Client: What is the target, and where does the binder sit on it?

Consultant: It is the large ribosomal subunit protein uL18 from Ehrlichia canis. The site spans several strands and their neighbouring loops and helices, mixing hydrophobic side chains with polar and charged ones.

Client: The target sequence is: MVSDCITRSERRKKRVRLKLRRNSSLLRLSIFKSNRHFYVQLIDDKCGRTFASASTLESEVIAVTNRKVNSNAVKIVAKLMSDRLNKLGNCKKFVFDRGPYKYTGIVSEFANELRNYGFEI

The starting design, an 84-residue helical minibinder, is: NQYLNAFEYFANILESAIREGNVERIEDAMEFMTELYERAVRAAREDREASREERRQQRRDLRRMRREMRRLFREADRELAAAQ

Folding the sequences together gives this model.
Amino acid sequence: MVSDCITRSERRKKRVRLKLRRNSSLLRLSIFKSNRHFYVQLIDDKCGRTFASASTLESEVIAVTNRKVNSNAVKIVAKLMSDRLNKLGNCKKFVFDRGPYKYTGIVSEFANELRNYGFEI
Amino acid sequence: NQYLNAFEYFANILESAIREGNVERIEDAMEFMTELYERAVRAAREDREASREERRQQRRDLRRMRREMRRLFREADRELAAAQ
């Protein structure tokens, strides 16, 4: 009888929340870029914690990229991020969040490079 | 807050760059932190779904970012001036 009191609207809201929670259970690869630099982080939206990050501003990276965000720069950041992601454990599946950027150019190259390292994004 | 997390990452980079005296890293980290702060402000303003408590947290995060920028940018400016 108590379960019969739940309306169709409330059941729908519960299913949507469960679906969103299931989709958001994957950690999210989020990027930021500027004219000179590229940054990626792996974030858990549930707790707001970042588990791994990498950028072209790290000292060993900036030395070889000459402060330009090009194909070479994103390949270097992808390798660095791949190494850090592998140290977290066996998870290879993440949500790729391109943010406000079109999925072209260096954004797509970065994602493809991570896929080449075996990540499902 | 993804902006705050990214901001703190670059704040750590800026601290490292200041210790190294690396002018290029200092300047680029400051530029990126400024951009992240501006994006965080815009995101907070445009968040129509934020609860009252979430808005208070957003404001606290933005104040924290501003305070840290002022502190670190002052230190960075001293290092940049010394390098000239």
């Amino acid at each position: 009888m108590v379960s019969d009191c739940i309306t169709r609207s409330e059941r729908r809201k519960k299913r949507v929340r469960l679906k969103l929670r299931r989709n958001s259970s994957l950690l999210r690869l989020s990027i930021f870029k500027s004219n000179r630099h590229f940054y990626v982080q792996l974030i858990d939206d549930k707790c707001g914690r970042t588990f791994a990050s990498a950028s072209t501003l790290e000292s060993e990276v900036i030395a070889v990229t000459n402060r330009k965000v090009n194909s070479n720069a994103v390949k270097i950041v992808a390798k660095l991020m791949s190494d850090r992601l592998n140290k977290l454990g066996n998870c290879k599946k993440f949500v790729f969040d391109r943010g406000p950027y079109k999925y072209t150019g260096i954004v797509s190259e970065f994602a493809n490079e991570l896929r080449n390292y075996g990540f499902e994004i | 807050n993804q902006y705050l997390n990214a901001f703190e990452y670059f704040a750590n980079i800026l601290e490292s760059a200041i210790r190294e005296g690396n002018v290029e890293r200092i300047e680029d980290a400051m530029e990126f932190m400024t951009e992240l702060y501006e994006r965080a402000v815009r995101a907070a303003r445009e968040d129509r779904e934020a609860s009252r408590e979430e808005r208070r947290q957003q404001r606290r995060d933005l104040r924290r970012m501003r305070r840290e920028m002022r502190r670190l940018f002052r230190e960075a400016d001293r290092e940049l001036a010394a390098a000239q």

Consultant: All the structures and binding outcomes we discuss are computed predictions, not measurements.

Client: What happens with the binder mutations Asn1→Thr, Tyr3→Trp and Tyr9→Lys?

Consultant: Computed binding goes down sharply, so the start remains the working design. In the binder's first helix, Tyr9 lies against target Tyr39, Ser53 and Ala54 and hydrogen-bonds to Ser55 and Glu58. Binder Tyr3 touches target Phe32, while Asn1 only grazes target Gly48. Losing the well-seated Tyr9 ring is a plausible cause, but three residues change and the mutant cannot be placed reliably.

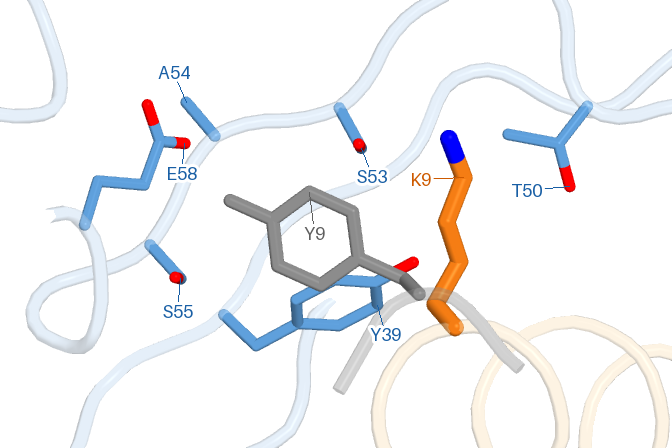
Tyr9→Lys, with the old side chain gray, the new one orange, and target Tyr39, Ser53, Ala54, Ser55 and Glu58 blue. Each close-up shows one of several predicted models, with close polar atoms joined by dashes; the text goes by what most predictions agree on, which may be fewer bonds.

Client: And Gln2→Ser with Glu20→Asn?

Consultant: Computed binding goes far down, and neither is kept. Binder Gln2 hydrogen-bonds to Arg28 and Ser30 on the target's strands. Serine keeps a backbone bond to target Gln41 and touches Ile43, but seems too short to reach those polar partners. Binder position 20 loses only a faint contact with target Ser59, though its share is not isolated.

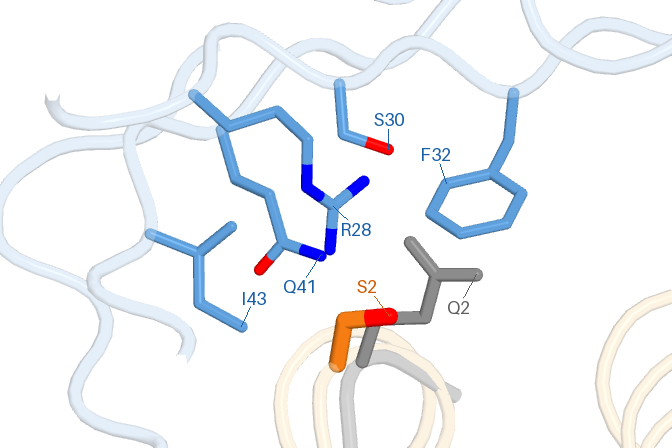
Gln2→Ser beside target Arg28, Ser30, Phe32, Gln41 and Ile43.

Client: What about Phe10→Gln alone?

Consultant: It sends computed binding steeply down, so phenylalanine stays. From the first helix, its ring rests on target Tyr39, Ser55 and Leu57. The mutant has no dependable pose, but a polar amide probably suits this largely hydrophobic patch poorly.

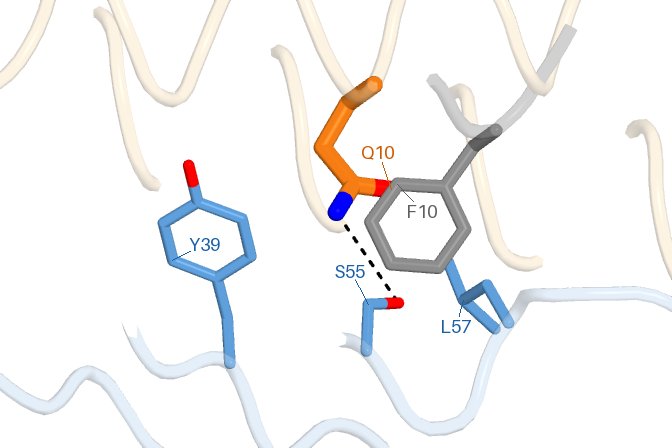
Phe10→Gln beside target Tyr39, Ser55 and Leu57.

Client: How do Glu24→Gln, Arg39→Tyr and Glu75→Ala fare?

Consultant: Computed binding goes up, and all three enter the working design. In the second helix, binder Arg39 hydrogen-bonds to target Tyr101 and the Lys33 backbone; tyrosine instead lies against target Phe32 and Pro100, good surfaces for an aromatic ring. Binder Gln24 still touches target Arg67, without glutamate's salt bridge, and position 75, in the third helix, has no lasting contact either way. The new packing may be what helps, but no mutation can take sole credit.

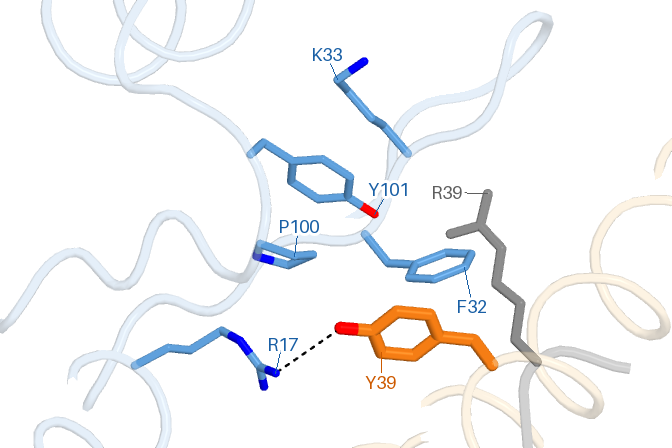
Arg39→Tyr beside target Phe32, Lys33, Pro100 and Tyr101.

Client: What does Glu35→Tyr do?

Consultant: Computed binding goes up slightly, and this mutant becomes the working design. The glutamate, in the second helix, only brushes target Phe32 and Ser34. Tyrosine leans on target Lys33 and hydrogen-bonds to its backbone and to Tyr101. Fuller contact with the surface probably accounts for the small gain.

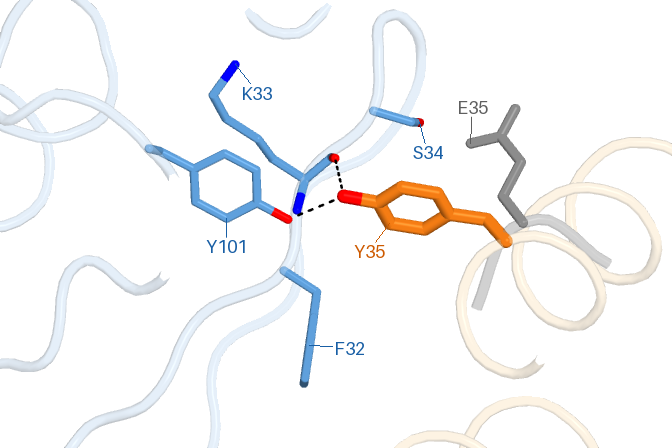
Glu35→Tyr beside target Phe32, Lys33, Ser34 and Tyr101.

Client: And Asp28→Ser?

Consultant: Computed binding goes down a long way, so aspartate stays. Both residues, in the second helix, hydrogen-bond to target His37 and touch Leu57. Serine loses the salt bridge to target Arg67, but binder Glu27 picks one up, while binder Gln24 moves from Arg67 to target Ile62. The shorter side chain may unsettle this region, though the contacts don't fully explain so large a fall.

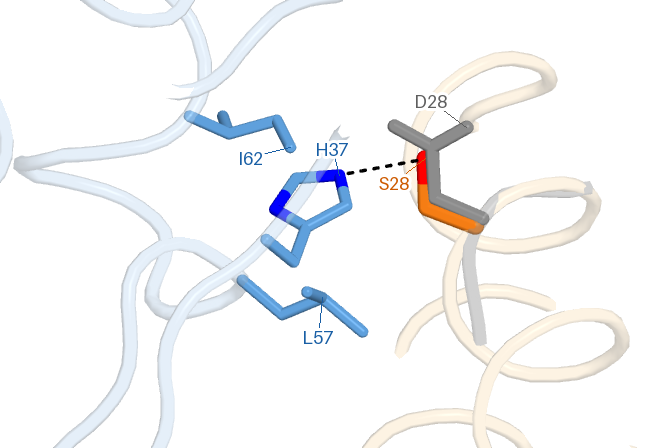
Asp28→Ser beside target His37, Leu57 and Ile62, with the old binder laid onto the new pose.

Client: What about the binder's Phe32→Trp?

Consultant: That takes computed binding down, and it is not kept. The phenylalanine, in the second helix, nestles against target Phe32, Lys33, Ser34 and His37. Tryptophan trades Ser34 for target Tyr39, while hydrogen bonds vanish between binder Gln2 and target Ser30 and between binder Tyr35 and target Tyr101. The larger ring may nudge the binder out of position.

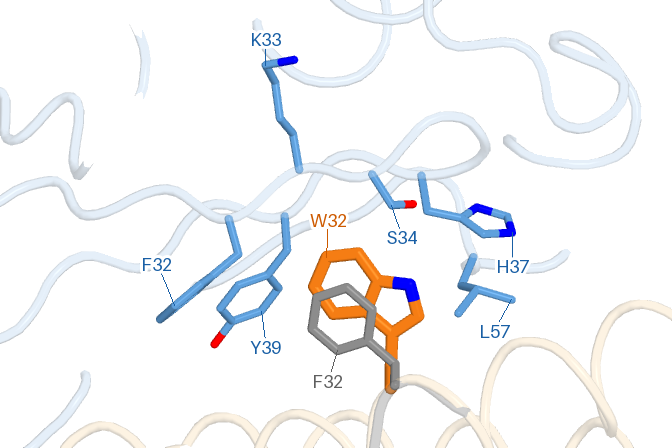
Phe32→Trp beside target Phe32, Lys33, Ser34, His37 and Tyr39, with the old binder laid onto the new pose.

Client: How does the mutant with Gln2→Glu, Phe10→Met and Arg25→Glu do?

Consultant: Its computed binding goes down heavily, and the working design stands. Binder Arg25 hydrogen-bonds to the target's Leu57 backbone and lies along Ser59 and Ile62, whereas glutamate hardly reaches Ser59. Binder Met10 holds only target Leu57, giving up Tyr39 and Ser55. Binder Glu2 keeps glutamine's partners and forms a salt bridge with target Arg28, but approaches the like-charged Asp97. The losses at positions 10 and 25 look the likelier causes.

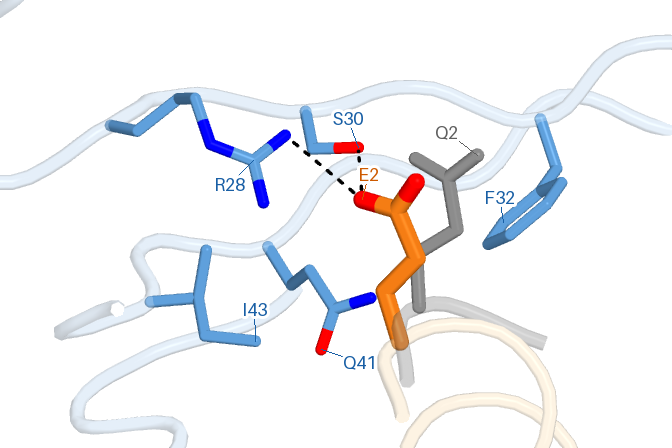
Gln2→Glu beside target Arg28, Ser30, Phe32 and Gln41, with the old binder laid onto the new pose.

Client: And Ala29→Thr with Tyr35→Gln?

Consultant: Computed binding edges up, and both join the working design. Binder Gln35 gives up tyrosine's hydrogen bonds to target Lys33 and Tyr101 and settles against target Phe32, so those bonds appear dispensable. Binder position 29 just skims target Leu57 before and after. The contacts offer no clear reason for the slight gain.

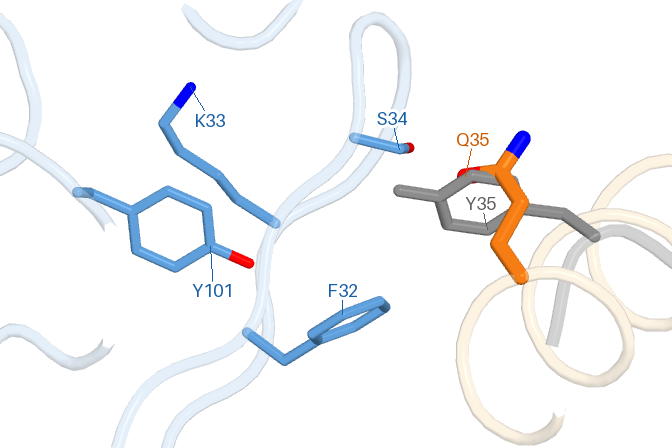
Tyr35→Gln beside target Phe32, Lys33, Ser34 and Tyr101.

Client: What comes of Gln2→Lys and Ala11→Val?

Consultant: Computed binding holds about level, and neither is adopted. Lysine loses glutamine's hydrogen bonds to target Arg28 and Ser30 and sits near Arg28's positive charge, but it touches target Phe32 and forms a salt bridge with Asp97. These effects may cancel. Neither residue at binder position 11 engages the target consistently.

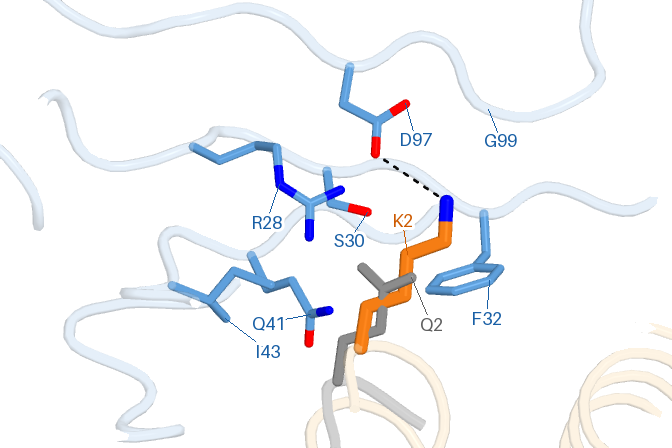
Gln2→Lys beside target Arg28, Ser30, Phe32, Gln41 and Asp97.

Client: What about Gln2→Tyr with Gln24→Trp?

Consultant: Computed binding goes down markedly, so both are dropped. Like serine, binder Tyr2 keeps the backbone bond to target Gln41 and touches Ile43, with no polar contact to replace those to Arg28 and Ser30. That shared pattern points to position 2. Binder Trp24 still rests on target Arg67, though its bulk could contribute too.

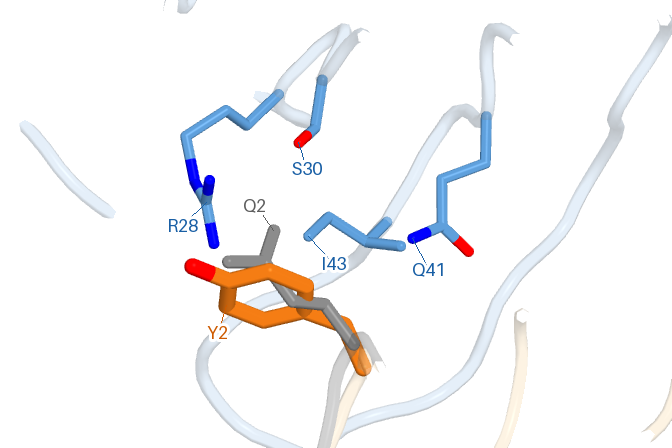
Gln2→Tyr beside target Arg28, Ser30, Gln41 and Ile43.

Client: And Arg25→Gln, Phe32→Met and Gln35→Glu?

Consultant: There is little change in computed binding, and the working design stays. Binder Gln25 preserves arginine's bond to the target's Leu57 backbone and its contact with Ile62, and hydrogen-bonds to Ser59. Binder Met32 covers less than the ring but still meets target Phe32, His37 and Leu57, and binder Glu35 stays against target Phe32. Each replacement seems to preserve enough of the old role.

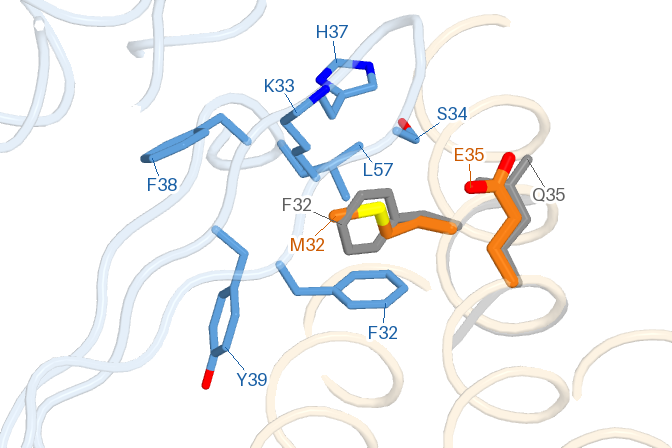
Phe32→Met and Gln35→Glu beside target Phe32, Lys33, Ser34, His37, Tyr39 and Leu57.

Client: How about Gln2→Glu, Gln35→Glu and Tyr39→Arg?

Consultant: Computed binding is essentially unchanged, and none is carried forward. Binder Glu2 pairs with target Arg28 and keeps the bond to Ser30, but lies near the acidic Asp45 and Asp97. Binder Glu35 slips off target Phe32. Binder Arg39 exchanges contact with target Pro100 for hydrogen bonds to Tyr101 and the Lys33 backbone. Gains and losses may balance, which cautions against treating tyrosine as essential here.

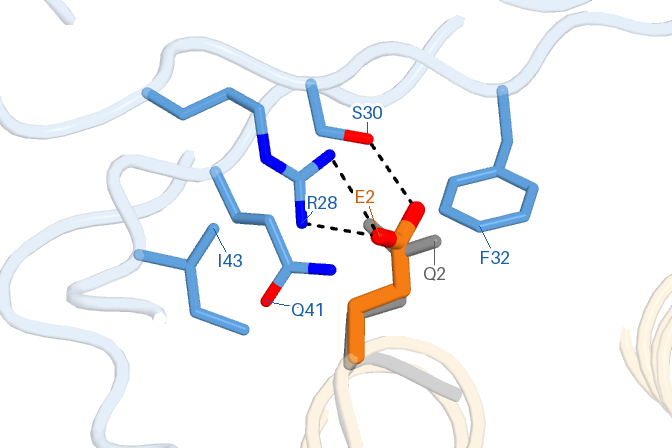
Gln2→Glu beside target Arg28, Ser30, Phe32, Gln41 and Ile43.

Client: What do Asp28→Gln and Glu49→Ile do?

Consultant: They leave computed binding about where it is, and are not kept. Binder Gln28 retains the hydrogen bond to target His37 and touches Arg36, but loses the salt bridge to Arg67, suggesting that negative charge is not required. In a binder loop, position 49 goes from grazing target Leu18 to resting on Arg15, which could mask a cost.

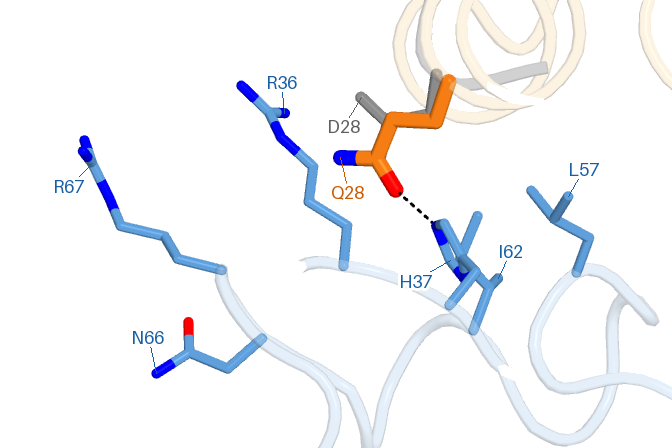
Asp28→Gln beside target Arg36, His37, Leu57 and Arg67.

Client: Which design comes out best overall?

Consultant: The working design carrying Glu24→Gln, Ala29→Thr, Glu35→Gln, Arg39→Tyr and Glu75→Ala. Its computed binding is far above the start's, and its interface is predicted with confidence.

Its sequence is: NQYLNAFEYFANILESAIREGNVQRIEDTMEFMTQLYEYAVRAAREDREASREERRQQRRDLRRMRREMRRLFRAADRELAAAQ

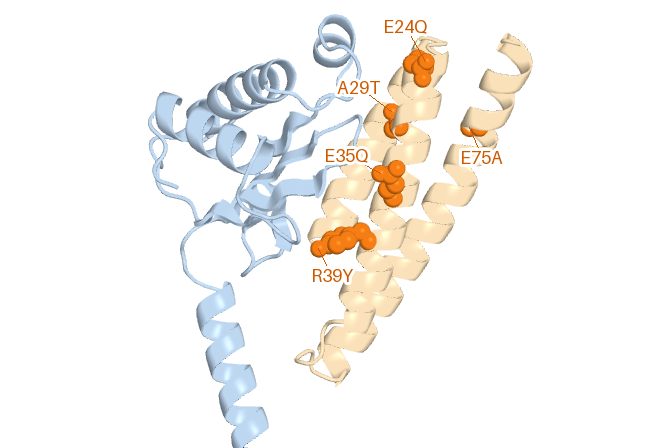
The whole final complex, with the target pale blue, the binder pale orange and the side chains that differ from the start as orange spheres.

Client: So what does this target want from a binder?

Consultant: The predictions favor two helices laid across the site. On the first, they favor aromatic Tyr9 and Phe10 over target Tyr39, Ser55 and Leu57, with the clearest evidence for Phe10. Binder Asn5, Ala6, Ile13 and Leu36 add contacts but are untested. Binder position 2 seems to suit a long, flexible polar side chain that reaches target Arg28 and Ser30, or Asp97.

On the second helix, they favor arginine or glutamine at 25 to bond with the target's Leu57 backbone, and aspartate or possibly glutamine at 28 beside target His37. Around target Phe32, they favor phenylalanine at 32, with methionine apparently tolerated, glutamine or tyrosine at 35, and tyrosine at 39, where arginine may also serve.

They argue against glutamine at 10, serine at 28 and tryptophan at 32, each seen alone. From combined mutations, and so less certainly, they also disfavor lysine at 9, serine or tyrosine at 2, methionine at 10, tryptophan at 24 and glutamate at 25.